Fitting a nanobody to an S1 domain

How does a binder cover a surface where greasy side chains lie among charged ones? That is the problem posed by this bacterial S1 motif domain-containing protein, whose strands and loops mix phenylalanine, leucine and methionine with aspartate and arginine. Burying hydrophobic groups is generally favorable, while burying an unpartnered charge is costly.

Target sequence: MKRVEEITADIEVGKIYEGRVAKLMDFGAFVNILPGKDGLVHISQISDERVENVSDKLSEGEIVKVKVLEVDKQGRVRLSMKAANE

Starting nanobody: QLQLVETGGGLVKPGGSLRLSCVVSGFISGYYKDAWVRQAPGKELEWVSDIFDFVGAKYYADSVKGRFTISTDNAKNTLYLQMSSLKPEDTAVYYCARRVATPGTERYYWGQGTQVTVSS

Predicted structure:
Amino acid sequence: MKRVEEITADIEVGKIYEGRVAKLMDFGAFVNILPGKDGLVHISQISDERVENVSDKLSEGEIVKVKVLEVDKQGRVRLSMKAANE
Amino acid sequence: QLQLVETGGGLVKPGGSLRLSCVVSGFISGYYKDAWVRQAPGKELEWVSDIFDFVGAKYYADSVKGRFTISTDNAKNTLYLQMSSLKPEDTAVYYCARRVATPGTERYYWGQGTQVTVSS
């Protein structure tokens, strides 16, 4: 029997996901891109224009396009909205 | 749990330099925003500088911009503040702090402080 893991996606660097904004912070937003998997969009990665406050551009529950820039050794996922629109 | 210990404070003449260190022991997984905050005698706490370790973004208060540099050494789990062109108004107790954030939690950890005195 094929195991469910074969259809469970790991996060891929360079891939664009449609994720749900899970939590707003002063430094950016946590975005859920796969079940149980969150990444961070830093405030500098929200828009090409300067963003003064994260809550001016994003709301919790909102769906956003994000590109995975990096996954580090702790499993932290670096996301970019800017890069997803390039 | 984390413990933060500042060192490197002391007495220095105006125009001098000091390097503060903040050694972090222990480990808590998350996203770190590390800061230097100071308190001059009889004054409120004043944010000096912070760094978001994940992306390396650095910010400075206008009063220290161009004179102070924040940095980290992840291999040593240490936060630094390089202070140059020191002025008497920089006299304060300097604290390091680590904000550890995850989607569900925020935790703040503070050091005990180190005294910096700038006097002729």

All structures and outcomes here are computed predictions, with no experiment behind them. Each variant is ranked against the incumbent, the best design so far. Residues are numbered sequentially along each chain, and CDR1 to CDR3 are the nanobody's binding loops.

Trial 1. Problem: Are tyrosine in place of Gly30 and aspartate in place of Tyr31 predicted to improve on the starting design? Solution: No, they are a step backward. In the binder's CDR1, the Gly30 backbone hydrogen-bonds to target Arg76, while Tyr31 lies against target Phe30, Leu40 and Arg76 and hydrogen-bonds to the Val77 backbone. The variant has no reliable pose, and either mutation could be responsible.

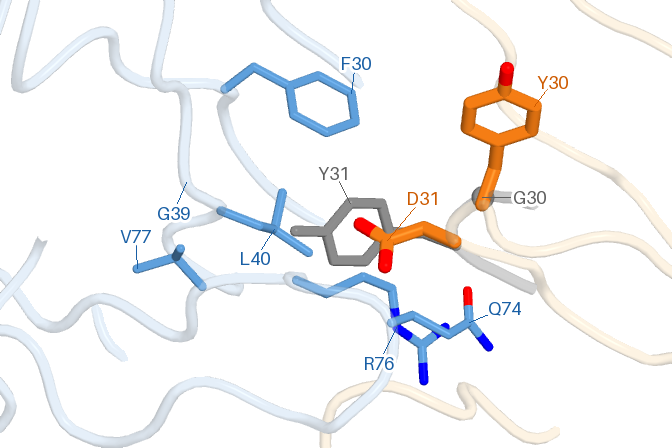
Tyrosine in place of Gly30 and aspartate in place of Tyr31, overlaid on the incumbent's pose near target Phe30, Leu40 and Arg76, with old side chains gray, new ones orange and target residues blue. The close-ups each come from a single predicted structure, whose polar contacts are dashed; the description keeps to bonds found in a majority of the models.

Trial 2. Problem: With alanine in place of Lys33 and serine in place of Thr102, is modelled binding tighter or weaker? Solution: Weaker. In the incumbent, Lys33 of CDR1 forms a salt bridge with target Asp26, and Thr102 of CDR3 grazes target Phe30. The variant cannot be placed with confidence. Alanine may be too short to reach the target, though its effect is not isolated.

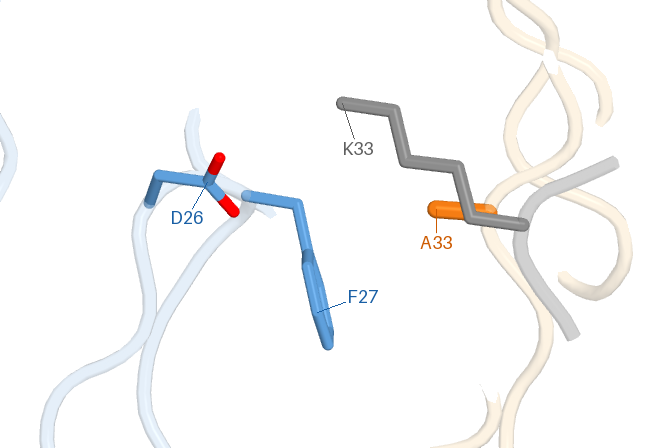
Alanine in place of Lys33, with target Asp26 and Phe27.

Trial 3. Problem: Lysine in place of Tyr31, with leucine in place of Tyr59, impairs predicted recognition. True? Solution: True. The binder gives up the ring resting on target Phe30 and Leu40, plus a faint CDR2 contact with target His42, and no dependable pose emerges. A flexible, charged lysine plausibly suits that hydrophobic patch poorly, but the leucine may contribute.

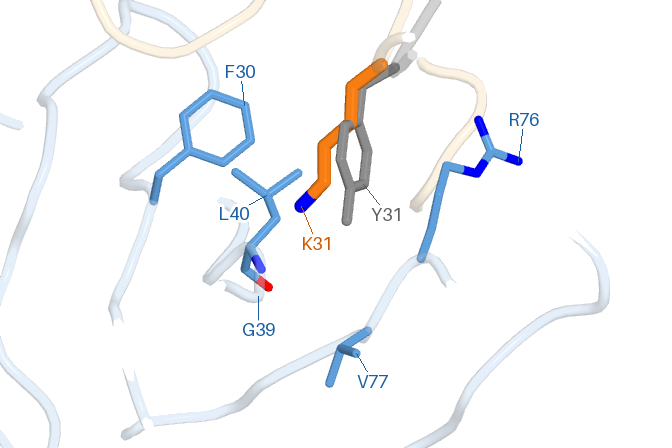
Lysine in place of Tyr31, overlaid on the incumbent's pose near target Phe30, Leu40 and Arg76.

Trial 4. Problem: Is valine in place of Tyr31 bad news for predicted binding? Solution: Yes, it suffers. This mutation alone leaves the binder's placement uncertain. Valine is hydrophobic but short and lacks a hydroxyl, which suggests that tyrosine's reach across target Phe30 and Leu40, its hydrogen bond to Val77, or both are needed.

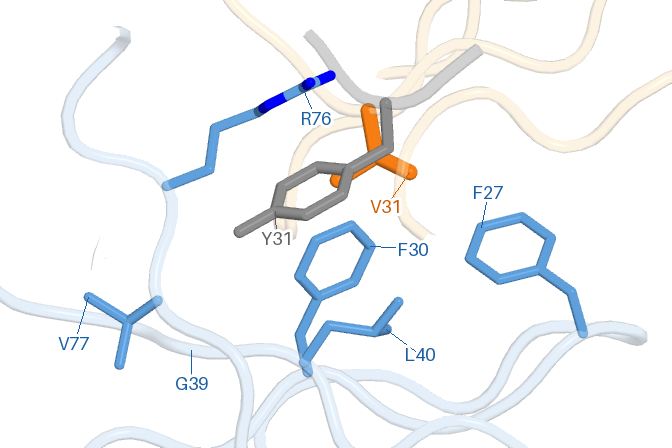
Valine in place of Tyr31, with target Phe30, Leu40 and Val77.

Trial 5. Problem: Does valine in place of Ala57 leave computed binding increased, decreased or unchanged? Solution: Essentially unchanged, so the incumbent stays. This CDR2 alanine only brushes target His42, whereas valine settles against it. The added contact apparently counts for little.

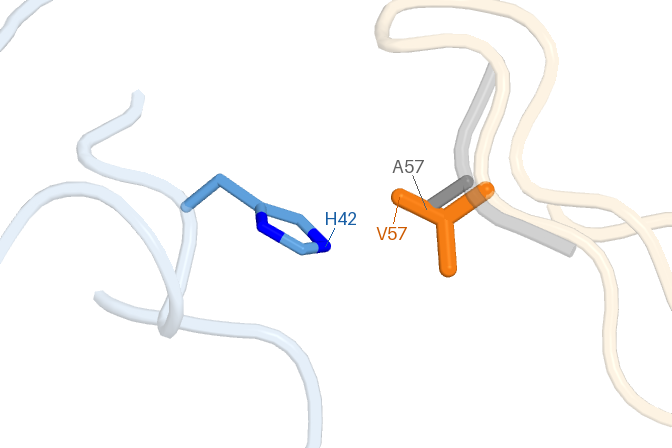
Valine in place of Ala57, with target His42.

Trial 6. Problem: Is alanine in place of Pro103 predicted to improve on the incumbent? Solution: No, the two are roughly equal, and proline stays. In CDR3, proline meets target Phe30 and Asp38, while alanine keeps only Phe30. Neither the rigid ring nor the Asp38 contact seems essential.

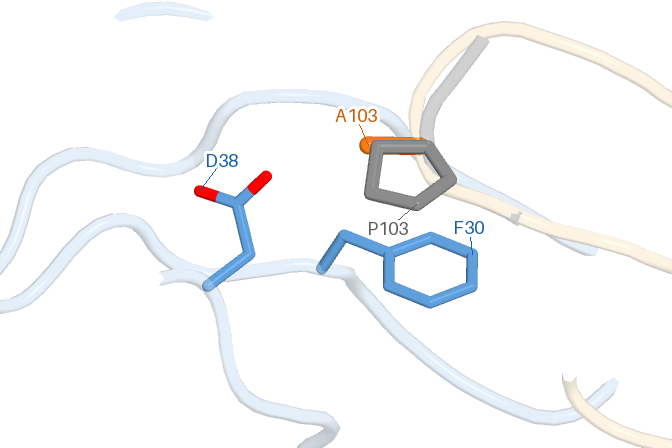
Alanine in place of Pro103, with target Phe30 and Asp38.

Trial 7. Problem: With threonine in place of Ser29, is the nanobody expected to bind more or less tightly? Solution: About equally, so the mutation is set aside. The CDR1 serine skims target Gln74, and threonine makes no lasting contact. There seems to be little here to lose.

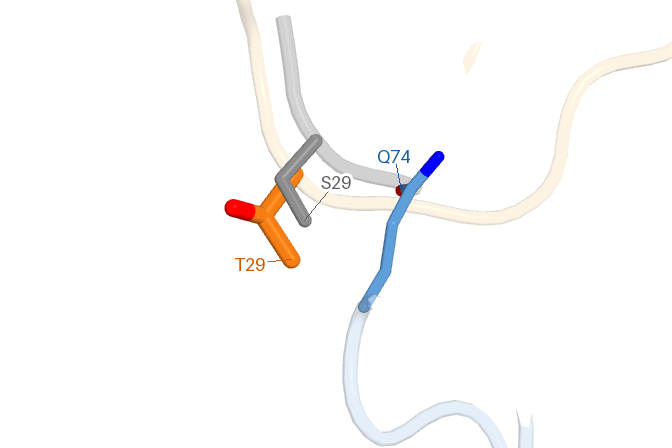
Threonine in place of Ser29, with target Gln74.

Trial 8. Problem: Serine in place of Val55, with lysine in place of Pro103, harms modelled recognition. True? Solution: True. The incumbent's Val55, in CDR2, leans on target His42, and its Pro103 on target Phe30 and Asp38. The variant finds no convincing pose. Trading compact hydrophobic groups for polar ones may spoil the fit, but the blame cannot be divided.

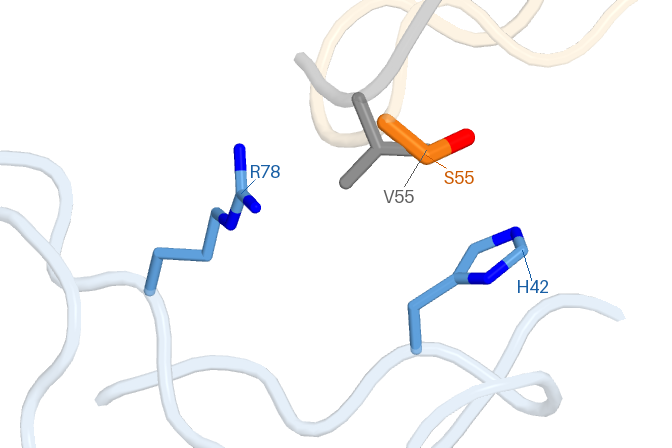
Serine in place of Val55, overlaid on the incumbent's pose near target His42 and Arg78.

Trial 9. Problem: Are valine in place of Ile28 and leucine in place of Phe54 bad news for predicted binding? Solution: No, the news is neutral, and neither is kept. Binder position 28 has no stable target contact either way. In CDR2, Phe54 covers target Arg76, Val77 and Arg78; leucine keeps both arginines and exchanges Val77 for Leu40. Binder Tyr32 also gains a hydrogen bond to target Gln74, so gains may offset losses.

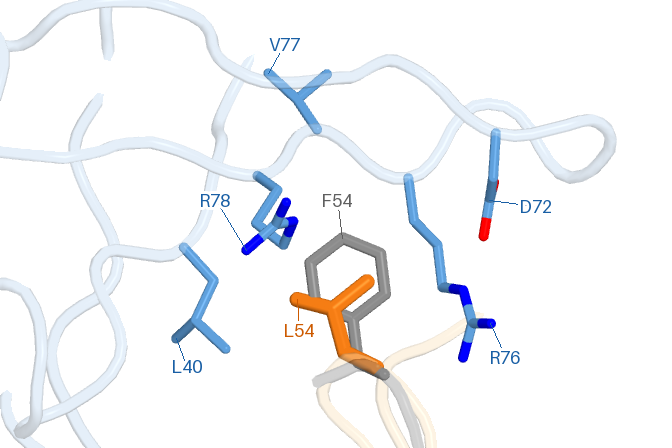
Leucine in place of Phe54, with target Leu40, Arg76, Val77 and Arg78.

Trial 10. Problem: Does aspartate in place of Glu106 raise, lower or preserve computed binding? Solution: It raises it greatly, and this variant becomes the incumbent. The CDR3 side chain keeps its charge, shortens by one carbon and still rests on target Met25. Meanwhile, binder Lys33 loses its salt bridge to target Asp26 and lies against target Phe27. The shorter acid may let the loops seat better, but the contacts do not explain so large a gain.

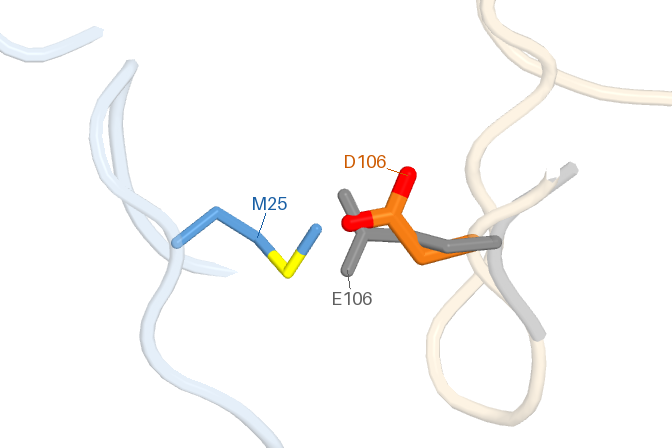
Aspartate in place of Glu106, with target Met25.

Trial 11. Problem: Are threonine in place of Tyr31 and asparagine in place of Val55 a predicted improvement? Solution: No, a long step backward. Small polar groups replace the ring over target Phe30 and Leu40 and the valine beside target His42, and no trustworthy pose remains. Losing tyrosine probably matters, as in trial 4, although asparagine may add to the damage.

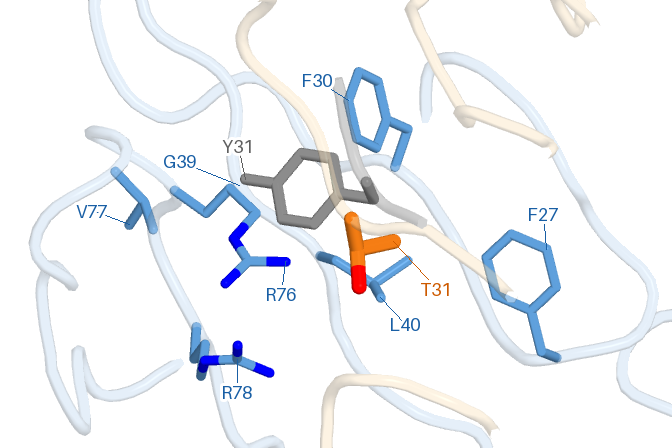
Threonine in place of Tyr31, with target Phe30, Leu40, Arg76 and Val77.

Trial 12. Problem: With valine in place of Arg99, is modelled binding tighter or weaker? Solution: Far weaker. This CDR3 arginine pairs with the charge of target Asp26 and lies against target Phe27. Valine offers neither the charge nor the length, a likely reason the variant cannot be positioned reliably.

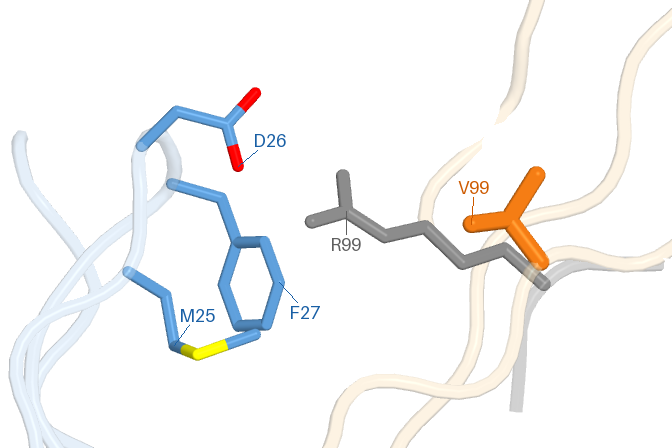
Valine in place of Arg99, overlaid on the incumbent's pose near target Met25, Asp26 and Phe27.

Trial 13. Problem: Leucine in place of Lys33, with tyrosine in place of Gly104, impairs predicted recognition. True? Solution: Not true; it improves, and both mutations join the incumbent. Leucine sits against target Phe27, as lysine does, while CDR3 position 104 has no persistent target contact before or after. With the salt bridge already gone, an uncharged side chain may suit that ring better, though tyrosine could help indirectly.

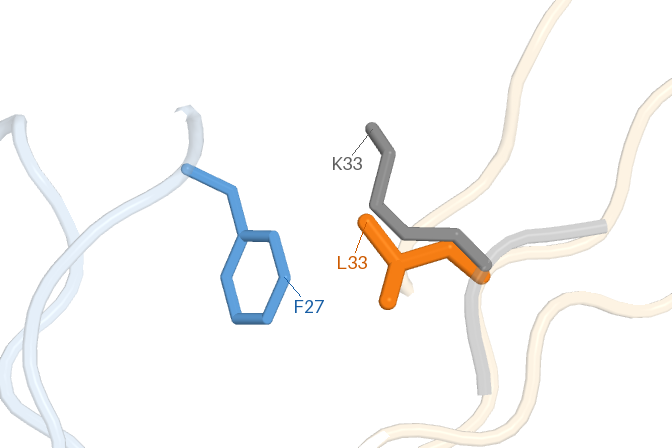
Leucine in place of Lys33, with target Phe27.

Trial 14. Problem: Is leucine in place of Phe54, now on its own, bad news for computed binding? Solution: Yes, it suffers. Phenylalanine here spans target Asp72, Arg76, Val77 and Arg78, whereas leucine reaches only Leu40 and Arg78. Binder Leu33 also loses target Phe27. In trial 9, leucine keeps target Arg76 and comes with another mutation, so its cost apparently depends on the surrounding design.

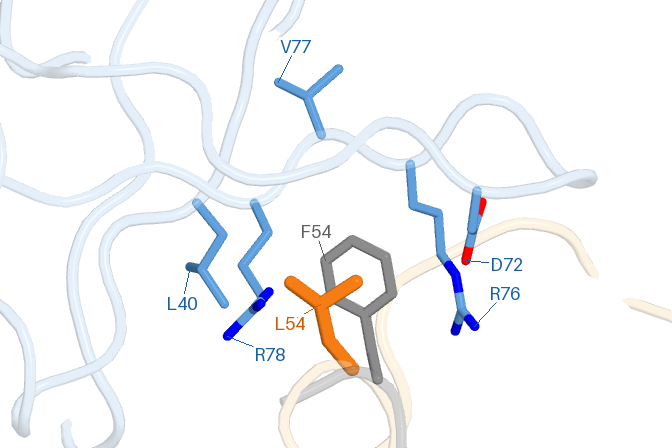
Leucine in place of Phe54, with target Leu40, Asp72, Arg76 and Arg78.

Trial 15. Problem: With glutamine in place of Tyr32 and methionine in place of Phe52, is predicted binding increased, decreased or unchanged? Solution: Increased, and both are carried forward. In CDR1, tyrosine grazes target Gln74 and Arg76, and glutamine only Arg76. In CDR2, methionine retains phenylalanine's contacts with target Phe27 and Leu40 but releases His42, against which binder Tyr59 now settles. A flexible methionine may make room for that rearrangement, but neither mutation is tested alone.

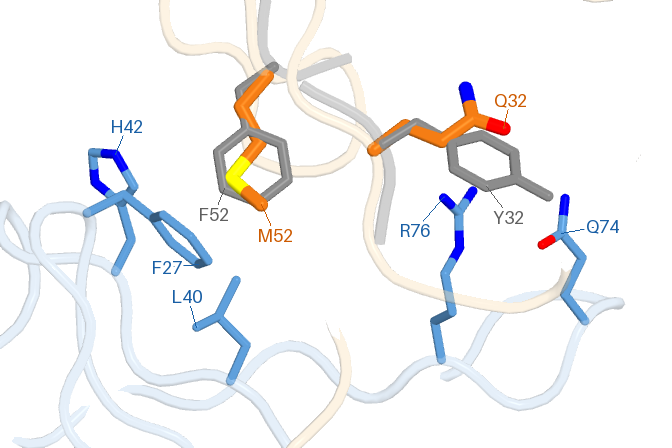
Methionine in place of Phe52 and glutamine in place of Tyr32, with target Phe27, Leu40, His42, Gln74 and Arg76.

Trial 16. Problem: Are methionine in place of Phe54 and glutamine in place of Val55 predicted to improve on the incumbent? Solution: No, they are a large step backward. Methionine loses target Val77 and picks up Glu70. Glutamine keeps target His42 and replaces valine's packing against target Arg78 with a hydrogen bond. Binder Asp53 gains a salt bridge to target Arg76, while binder Leu33 parts from target Phe27. The new polar links may fail to repay the lost packing.

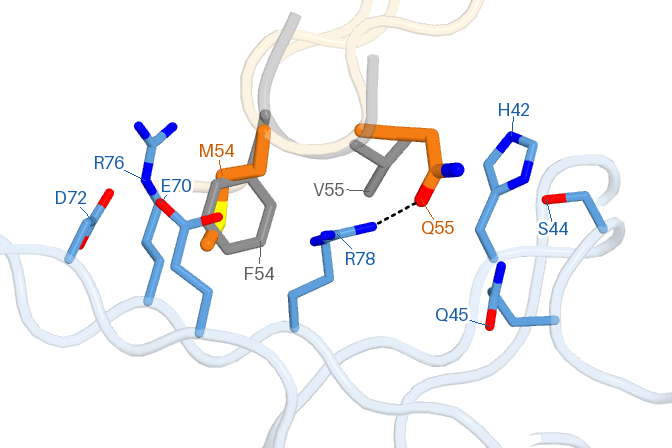
Methionine in place of Phe54 and glutamine in place of Val55, with target His42, Glu70, Arg76 and Arg78.

The best design overall comes from trial 15. It carries Gln32, Leu33, Met52, Tyr104 and Asp106, ranks far above the start and has a confidently predicted interface.

Final sequence: QLQLVETGGGLVKPGGSLRLSCVVSGFISGYQLDAWVRQAPGKELEWVSDIMDFVGAKYYADSVKGRFTISTDNAKNTLYLQMSSLKPEDTAVYYCARRVATPYTDRYYWGQGTQVTVSS

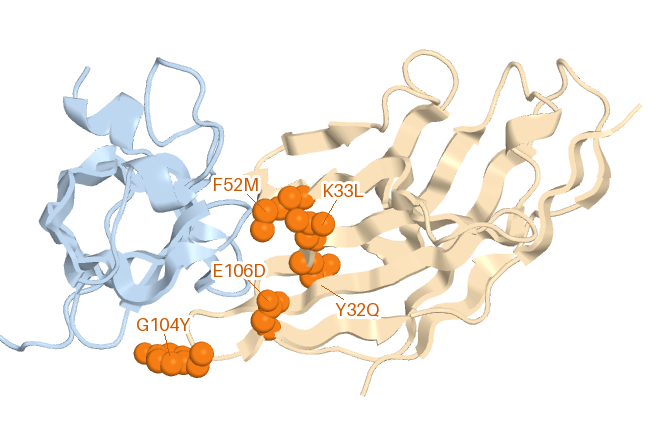
The final complex, with the target pale blue, the binder pale orange and side chains that differ from the start as orange spheres.

What does this target want? The predictions favor tyrosine at binder position 31, covering target Phe30 and Leu40 while bonding to the Val77 backbone, and arginine at binder position 99, engaging target Asp26 and Phe27. They also favor phenylalanine at binder position 54 along target Arg76 to Arg78, with the binder's Val55 and Tyr59 against target His42.

Around target Phe27, the best model uses the binder's hydrophobic Leu33 and Met52, though each arrives with a partner mutation. Beside target Met25, aspartate is strongly preferred to glutamate at binder position 106. Binder positions 29, 57 and 103 tolerate the modest changes tried singly.

The predictions argue against small or charged replacements for the binder's Tyr31, against a short, neutral residue in place of its Arg99 and, in the stronger designs, against removing its Phe54 ring. Polar residues at binder position 55 also look risky, although they appear only in paired mutations. On this surface, extra hydrogen bonds and salt bridges do not guarantee better predicted binding.